# Side-chain edits in a nanobody against the ribonuclease P protein component

The binder covers a surface of the ribonuclease P protein component from Exiguobacterium sp. where β-strands meet neighboring helices, and where aromatic and aliphatic side chains lie among polar and basic ones. All structures and binding outcomes described here are computed predictions, not measurements.

Target sequence: MKKEYRLQKNEEFQAVFREGRSVANRQFVVYTLKADQTHFRVGLSVSKKLGNAVERNRMKRLMRESLRLLEPNVAPNDYVIIARKPATALTQSEVTESLKHVFKRAKVWQKQGR

Starting nanobody (VHH) sequence: EVQLVESGGGLVQPGGSLTLSCAASGFIDGILIMAWYRQAPGKKRELVAGISSVGIKFYMDSVKGRFTISRDNAKNSVYLQMNSLRAEDTAVYYCATEYLRERGGILDGVKLWGQGTLVTVSS

Predicted complex (target, then binder):
């Protein structure tokens, strides 16, 4: 996932937690903060409680690949996505479907050609 | 069903320190954020500090460097260490939490407030 599609500064994460709204499904929590931009920016959060470094890096990799595929359909806001424990059991395709589901619940899902 | 109980408020001299504590009674699953707000007389309630479920801390500018938030997940507790207190820090301090609650198979975020604890910084 390209650098420009990532939240990078600590203040950017803090702003989303401070001012954003949250929606969840079984596997993920999504914080959304509206922003004036042309594409989304995403911060990923995988707690040390979910596994060792290898397991956490796998979870982040699956999430990043899914988000690359979903980006054209997701409103151009700032997001922080927190993986919940059940997410660690998912395959690549299941992560993609769960993220799509939670974005729809958050009412940020859009048709392509935005 | 779940209640937040604050403690640690009181009267302190400028430059002094206090530690605020907040404990959740009952069982809470899915805590997302624990935070402290404050409200001075005649002013709007404002966020002071917060900490997310993954340990990301955030502070209002005027308290950054003086206040430290921490949490103890085993005790469902959050603490605010307040150092170098000033007269303008006088306020009622409220603990707040955002947590996930399941209703009918749907997970929604719910915000819960404590009753408040008074901090007075007297010159």
């Amino acid at each position: 996932m390209k650098k420009e599609y990532r939240l990078q500064k600590n203040e950017e994460f803090q702003a989303v937690f401070r001012e954003g709204r949250s929606v969840a499904n079984r596997q993920f929590v999504v914080y959304t903060l509206k922003a004036d931009q042309t594409h989304f920016r995403v911060g990923l959060s995988v707690s040390k409680k979910l596994g060792n470094a290898v397991e956490r890096n796998r979870m982040k990799r699956l999430m990043r690949e899914s988000l690359r595929l979903l980006e054209p359909n997701v409103a151009p806001n700032d997001y922080v996505i927190i993986a919940r424990k059940p997410a660690t059991a998912l395959t690549q395709s299941e992560v993609t479907e769960s993220l799509k589901h939670v974005f729809k619940r958050a009412k940020v899902w859009q048709k392509q050609g935005r | 069903e779940v209640q937040l109980v604050e403690s640690g408020g009181g009267l302190v001299q400028p430059g002094g320190s206090l530690t605020l504590s907040c404990a959740a009674s009952g069982f809470i699953d899915g805590i997302l954020i624990m935070a402290w707000y404050r409200q001075a007389p005649g002013k709007k309630r404002e966020l002071v500090a917060g900490i997310s479920s993954v340990g990301i801390k955030f502070y209002m500018d005027s308290v950054k460097g003086r206040f430290t938030i921490s949490r103890d997940n085993a005790k469902n507790s959050v603490y605010l260490q307040m150092n170098s207190l000033r007269a303008e820090d006088t306020a009622v301090y409220y603990c707040a939490t955002e947590y996930l609650r399941e209703r009918g198979g749907i997970l929604d975020g719910v915000k819960l407030w404590g009753q408040g604890t008074l901090v007075t910084v007297s010159s």

Numbering is sequential along each chain and follows no antibody scheme. Edited positions always belong to the binder. Each variant is made from, and compared with, the best design so far, called the template.

In the starting model, CDR1 lies against target F17, V29 and Y31. CDR2 covers the helix bearing target F13, Q14, F17 and R18 and extends to target S45. CDR3 meets target S22, A24, N25 and R105.

## 1. Positions 52 and 106

Changing S to I at position 52 and I to W at position 106 is predicted to be unfavorable. In the template, binder S52 rests against target F17, while binder I106 only grazes target R105. The variant has no reliable modelled placement. Both edits add bulk, so crowding is plausible, but neither is isolated.

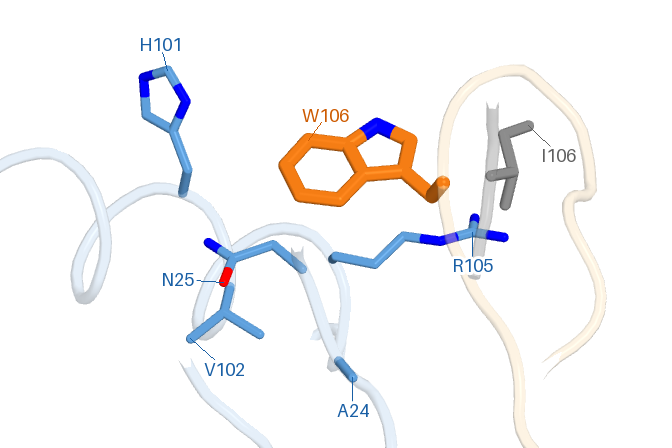
I to W at position 106, with the old side chain gray, the new one orange, and target A24, N25, H101, V102 and R105 blue. Throughout, dashed lines are the polar contacts of just the one model drawn; some don't hold up in repeat predictions, and the text doesn't count them.

## 2. Positions 32 and 106

The variant with L to Y at position 32 and I to T at position 106 is predicted to bind far less tightly than the template. Binder L32 originally packs against target V29 and Y31 on the strands, and the new complex is uncertain. Tyrosine may be too large for that site, although the peripheral threonine could contribute.

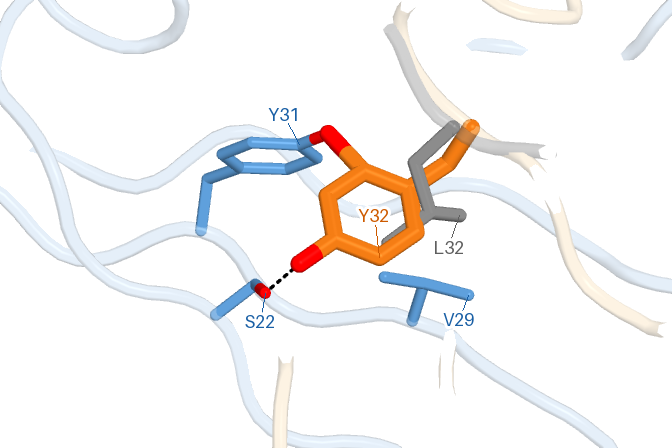
L to Y at position 32, beside target S22, V29 and Y31.

## 3. Positions 32 and 54

L to S at position 32 with V to E at position 54 amounts to a large downgrade in predicted binding. No dependable pose emerges. Serine would cover less of target V29 and Y31, and glutamate would put a charge where valine meets target S45. Either could account for the loss.

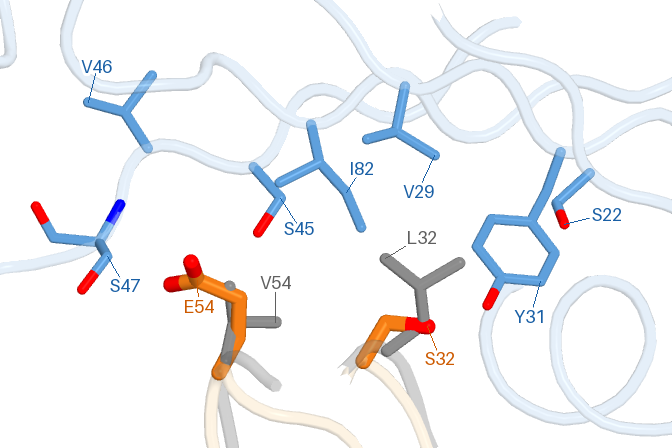
L to S at position 32 and V to E at position 54, overlaid on the template pose near target V29, Y31, S45 and I82.

## 4. Positions 56 and 106

The variant with I to E at both positions 56 and 106, set against the template, is a far weaker predicted binder. Binder I56 normally lies against target F13 and F17, and the variant cannot be placed with confidence. Burying a carboxylate beside those rings is probably costly, though the second glutamate is not tested separately.

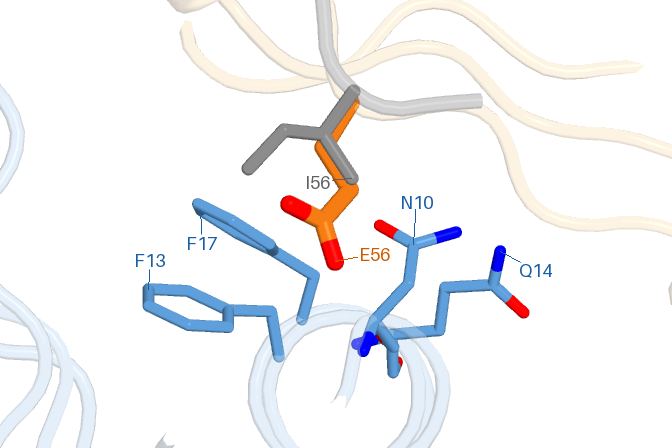
I to E at position 56, overlaid on the template pose near target N10, F13, Q14 and F17.

## 5. Position 56

With I to V at position 56, the variant roughly matches the template in predicted binding. Valine keeps the contact with target F17 and exchanges target F13 for Q14. A shorter side chain that remains nonpolar and β-branched appears sufficient here. The edit is not carried forward.

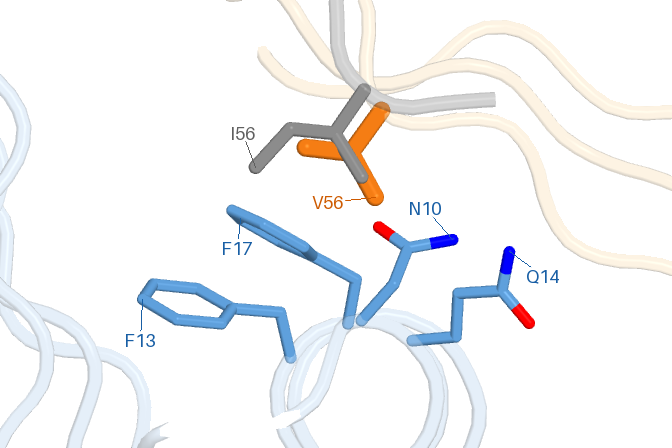
I to V at position 56, beside target F13, Q14 and F17.

## 6. Position 58

In silico, F to R at position 58 should sharply lower affinity. Binder F58 spans target Q14, F17 and R18 along the helix, whereas the arginine variant finds no convincing pose. The likely cost is lost aromatic packing, perhaps compounded by a positive charge next to target R18.

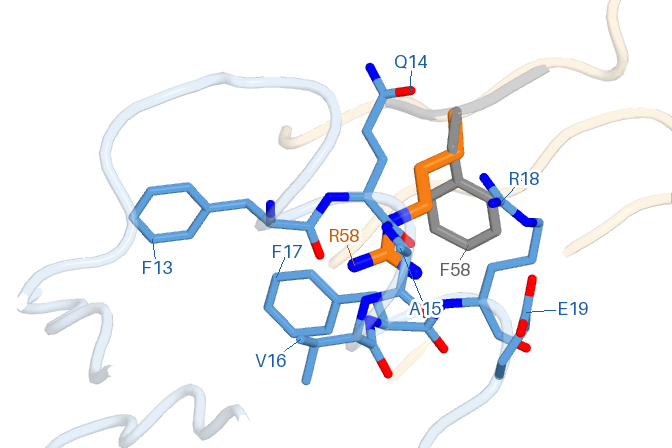
F to R at position 58, overlaid on the template pose near target Q14, F17 and R18.

## 7. Position 52

Changing S to F at position 52 is computed to be unfavorable. The small serine fits against target F17, and with phenylalanine the placement becomes unreliable. Aromatic rings often pair well, but this position may lack room for one, a reading that also suits the isoleucine in variant 1.

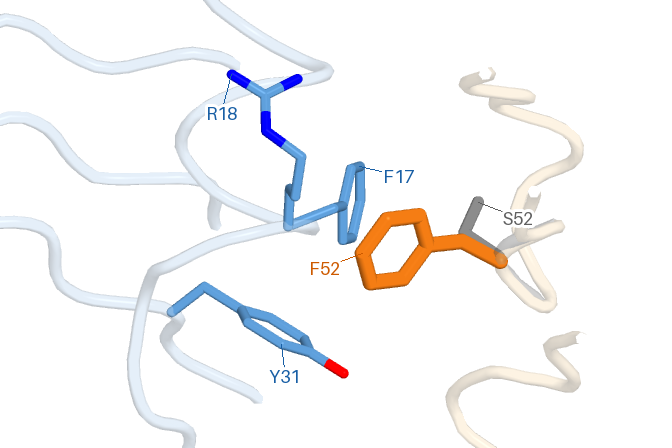
S to F at position 52, overlaid on the template pose near target F17, R18 and Y31.

## 8. Positions 54 and 58

The variant with V to Y at position 54 and F to N at position 58 is expected to bind far less tightly than the template. Its contacts cannot be assigned. Tyrosine adds bulk near target S45, while asparagine removes the ring covering target Q14, F17 and R18. Variant 6 suggests that losing this ring could suffice, without clearing the tyrosine.

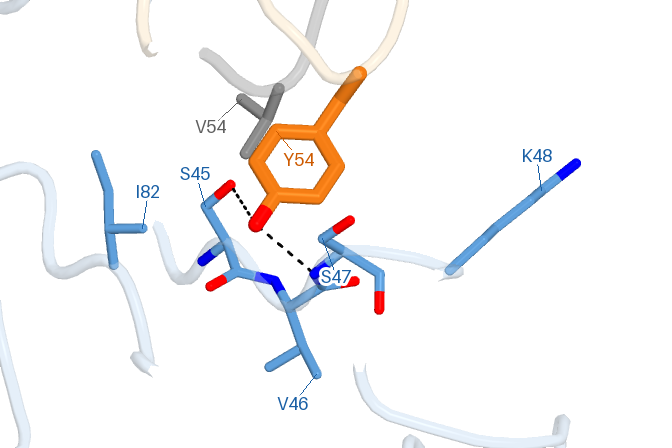
V to Y at position 54, beside target S45, S47, K48 and I82.

## 9. Position 32

L to I at position 32 is a downgrade in predicted binding. Leucine's packing against target V29 and Y31 gives way to an uncertain pose. Because the two side chains are nonpolar isomers, shape seems to matter: branching closer to the backbone may spoil the fit.

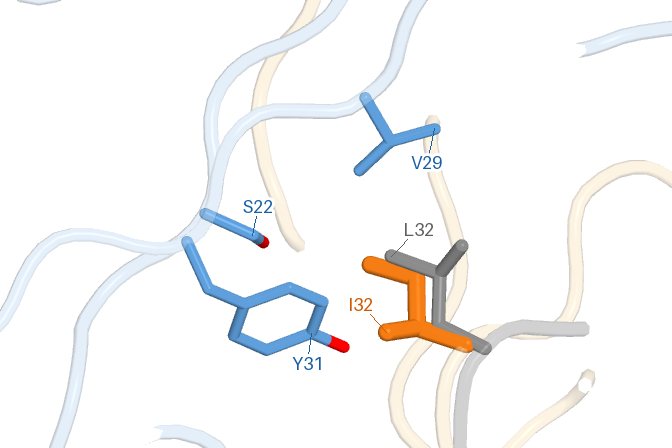
L to I at position 32, overlaid on the template pose near target S22, V29 and Y31.

## 10. Positions 32 and 107

With L to R at position 32 and L to P at position 107, the variant is a far weaker modelled binder than the template. No trustworthy complex results. Arginine would bring charge against target V29 and Y31. Proline could distort the backbone where binder L107 hydrogen-bonds to target R105 and touches target N25. The two effects are not separated.

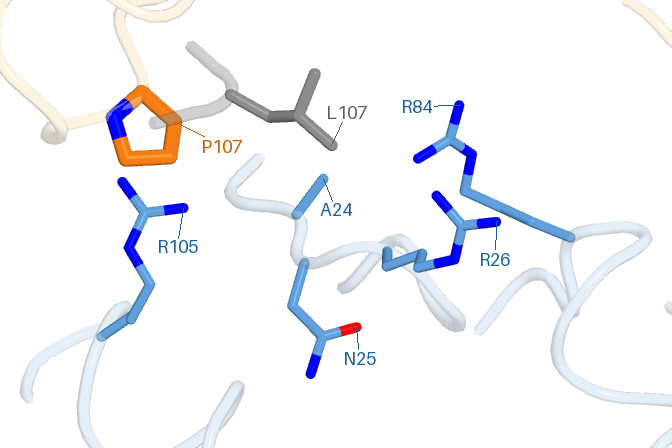
L to P at position 107, overlaid on the template pose near target A24, N25 and R105.

## 11. Positions 56 and 100

The combination of I to N at position 56 and L to F at position 100 is predicted to underperform the template by a wide margin. The original side chains contact target F13 and F17, and target A24, respectively, while the new arrangement is unresolved. A polar amide may suit the aromatic patch poorly, or phenylalanine may crowd the strand.

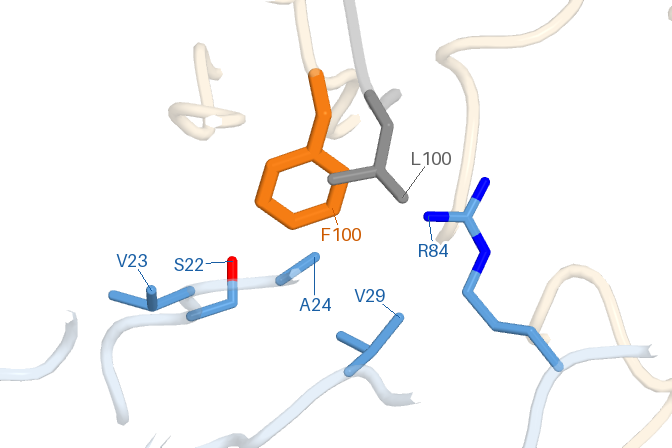
L to F at position 100, beside target A24, V29 and R84.

## 12. Positions 100 and 108

In silico, L to I at position 100 with D to K at position 108 should leave affinity about the same. Binder I100 retains target A24 and adds target V29, while binder K108 loses the aspartate's salt bridge to target R105 and finds no stable partner. Either the bridge contributes little or the added packing offsets its loss. Neither edit is retained.

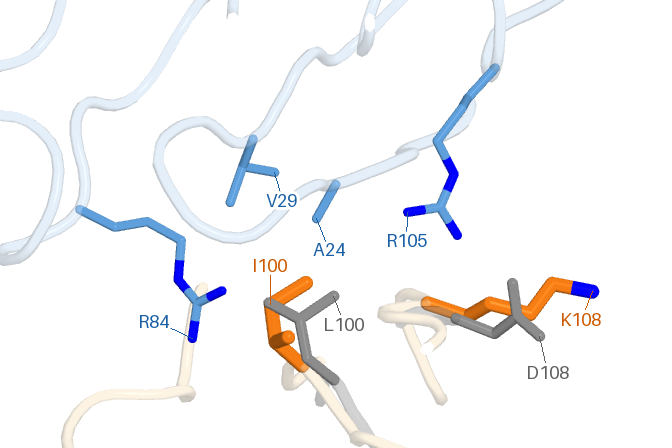
L to I at position 100 and D to K at position 108, beside target A24, V29, R84 and R105.

## 13. Positions 56 and 109

Changing I to L at position 56 and G to D at position 109 is predicted to be strongly unfavorable. The variant has no well-defined placement. Leucine may fit target F13 and F17 less well than a β-branched residue, or aspartate may be poorly accommodated where glycine just brushes target S22.

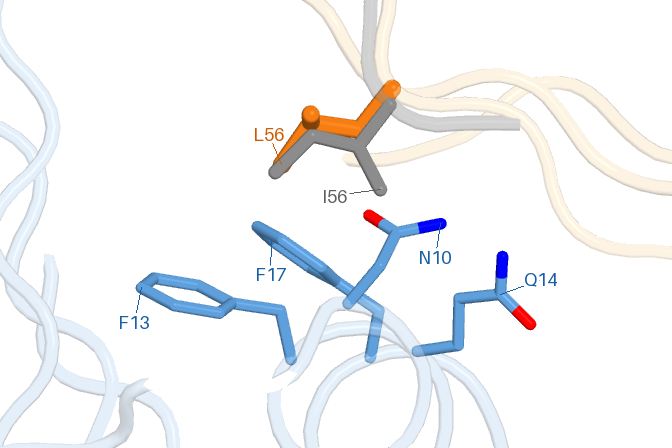
I to L at position 56, overlaid on the template pose near target F13, Q14 and F17.

## 14. Positions 54 and 57

The variant with V to I at position 54 and K to I at position 57 is predicted to bind far more tightly than the template. Where valine meets only target S45, binder I54 also reaches target F17 and I82, bridging helix and strands. Position 57 keeps its backbone hydrogen bond to target Q14, which binder I56 now contacts too.

The added packing points to position 54, although the edits are not separated. Both are carried into the new template.

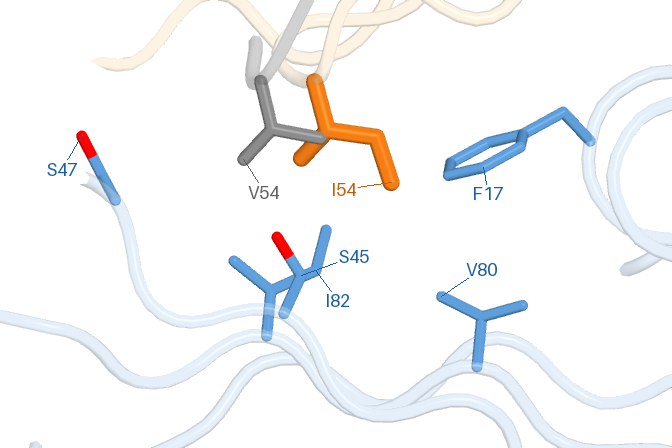
V to I at position 54, beside target F17, S45, V80 and I82.

## 15. Position 56

On this template, I to V at position 56 is a neutral edit for predicted binding. Both side chains pack against target F13, Q14 and F17. As in variant 5, isoleucine's extra carbon appears dispensable. The template keeps I56.

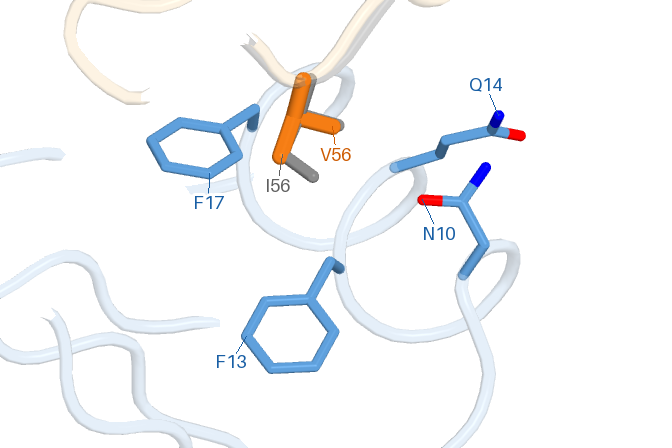
I to V at position 56, beside target N10, F13, Q14 and F17.

## 16. Positions 54 and 98

The variant with I to W at position 54 and E to V at position 98, set against the template, is a far weaker predicted binder. It adopts a different pose. Binder W54 keeps target S45 but leaves target F17 and I82, instead touching target V80 and hydrogen-bonding to target E12. Position 98 trades its hydrogen bond to target S22 for packing against target V16 and F17. Added bulk, the lost polar anchor, or both may drive the shift.

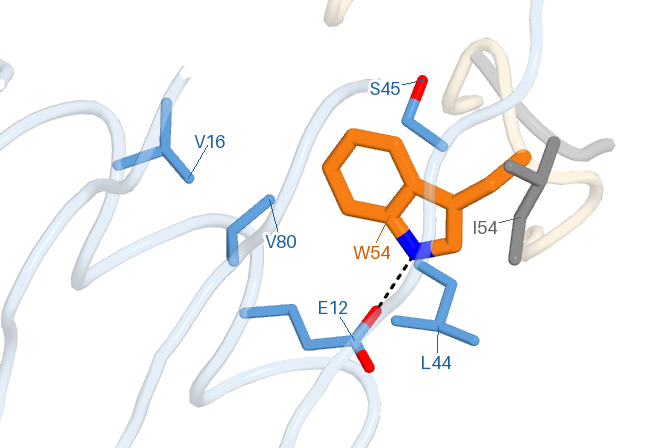
I to W at position 54, with the template overlaid on the new pose near target E12, V16, S45 and V80.

## 17. Position 57

With I to A at position 57, the variant roughly matches the template in computed binding. The backbone hydrogen bond to target Q14 persists, although binder L32 loses contact with target Y31, and binder L107 with target A24. The isoleucine side chain thus seems to add little, supporting position 54 as the main source of the gain in variant 14. The template keeps I57.

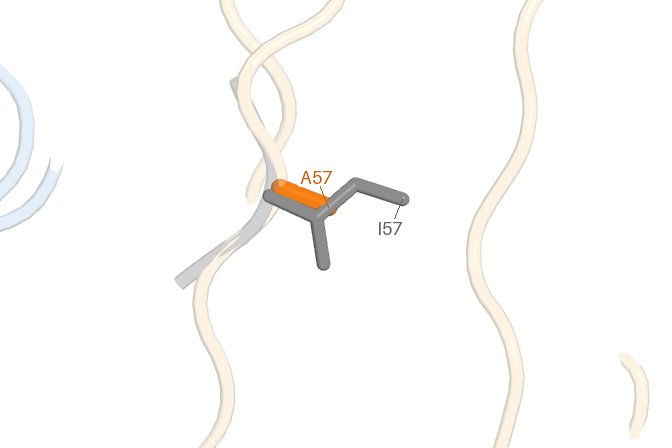
I to A at position 57, with no target residue close enough to be drawn.

## 18. Position 109

In silico, G to P at position 109 should raise affinity. Glycine makes no persistent contact in this template, whereas proline sits against target S22 and V23. Binder L100 also gains target R84, while binder L107 loses target A24. The ring probably supplies packing surface and may stiffen CDR3 in a suitable shape. The edit joins the template.

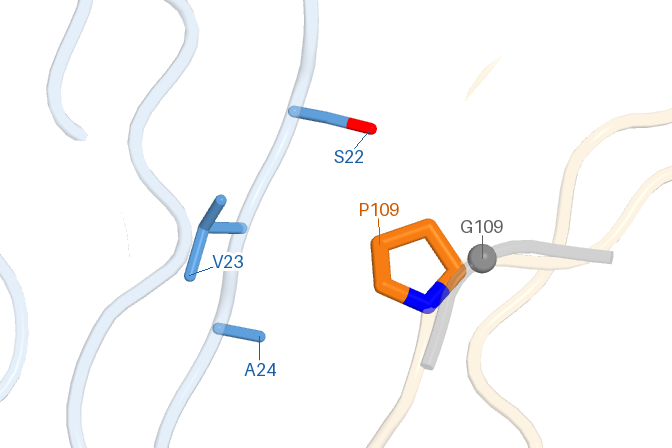
G to P at position 109, beside target S22, V23 and A24.

## 19. Position 54

Changing I to W at position 54 is predicted to be strongly unfavorable. Tryptophan retains target F17 and I82 but exchanges target S45 for Y31. Binder E98 gains packing against target Y31, and binder P109 against target A24. These contacts alone do not explain the loss, though the large indole may fit poorly between helix and strands. The edit is not retained.

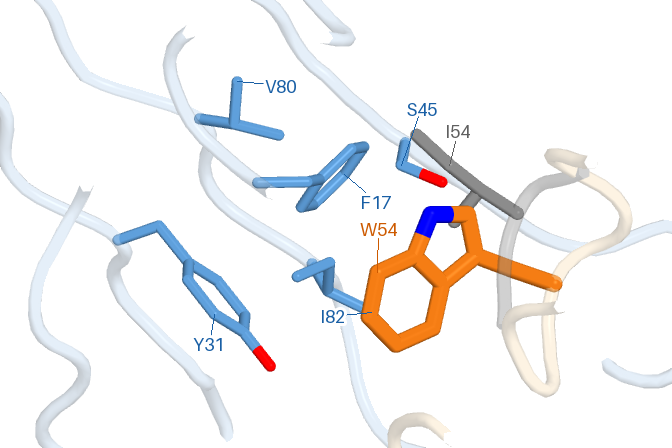
I to W at position 54, beside target F17, Y31, S45, V80 and I82.

## Final design

The best design is variant 18, which carries V to I at position 54, K to I at position 57 and G to P at position 109. Its predicted binding is far better than that of the start, and its interface is modelled with confidence.

Final sequence: EVQLVESGGGLVQPGGSLTLSCAASGFIDGILIMAWYRQAPGKKRELVAGISSIGIIFYMDSVKGRFTISRDNAKNSVYLQMNSLRAEDTAVYYCATEYLRERGGILDPVKLWGQGTLVTVSS

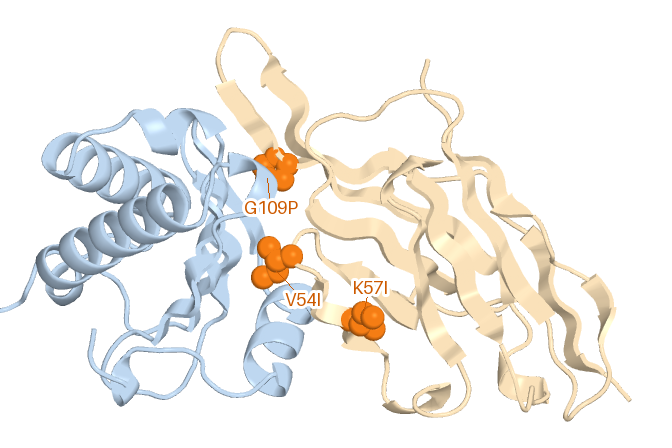
The final complex, with the target pale blue, the binder pale orange, and side chains that differ from the start as orange spheres.

## What the target wants from a binder

The predictions favor closely fitted, mostly nonpolar packing around target F17. In CDR2, this means a small residue at position 52, isoleucine at 54, isoleucine or valine at 56, and phenylalanine at 58. Position 57 contacts the target through its backbone and tolerates alanine. In CDR1, leucine is preferred at position 32, against target V29 and Y31. Binder I33 and framework L47 also touch the target but are untested.

In CDR3, the predictions favor proline at position 109, against target S22 and V23. Binder E98 hydrogen-bonds to target S22 and Y31, and the backbone of binder L107 to target R105, although neither position is edited alone. Isoleucine at 100 and lysine at 108 are tolerated as a pair.

Single edits argue most clearly against isoleucine at 32, phenylalanine at 52, tryptophan at 54 and arginine at 58. Paired edits suggest, less firmly, avoiding polar or charged side chains at 32, 54 and 56. On this surface, predicted affinity appears to depend on side-chain shape more than on added hydrophobic bulk.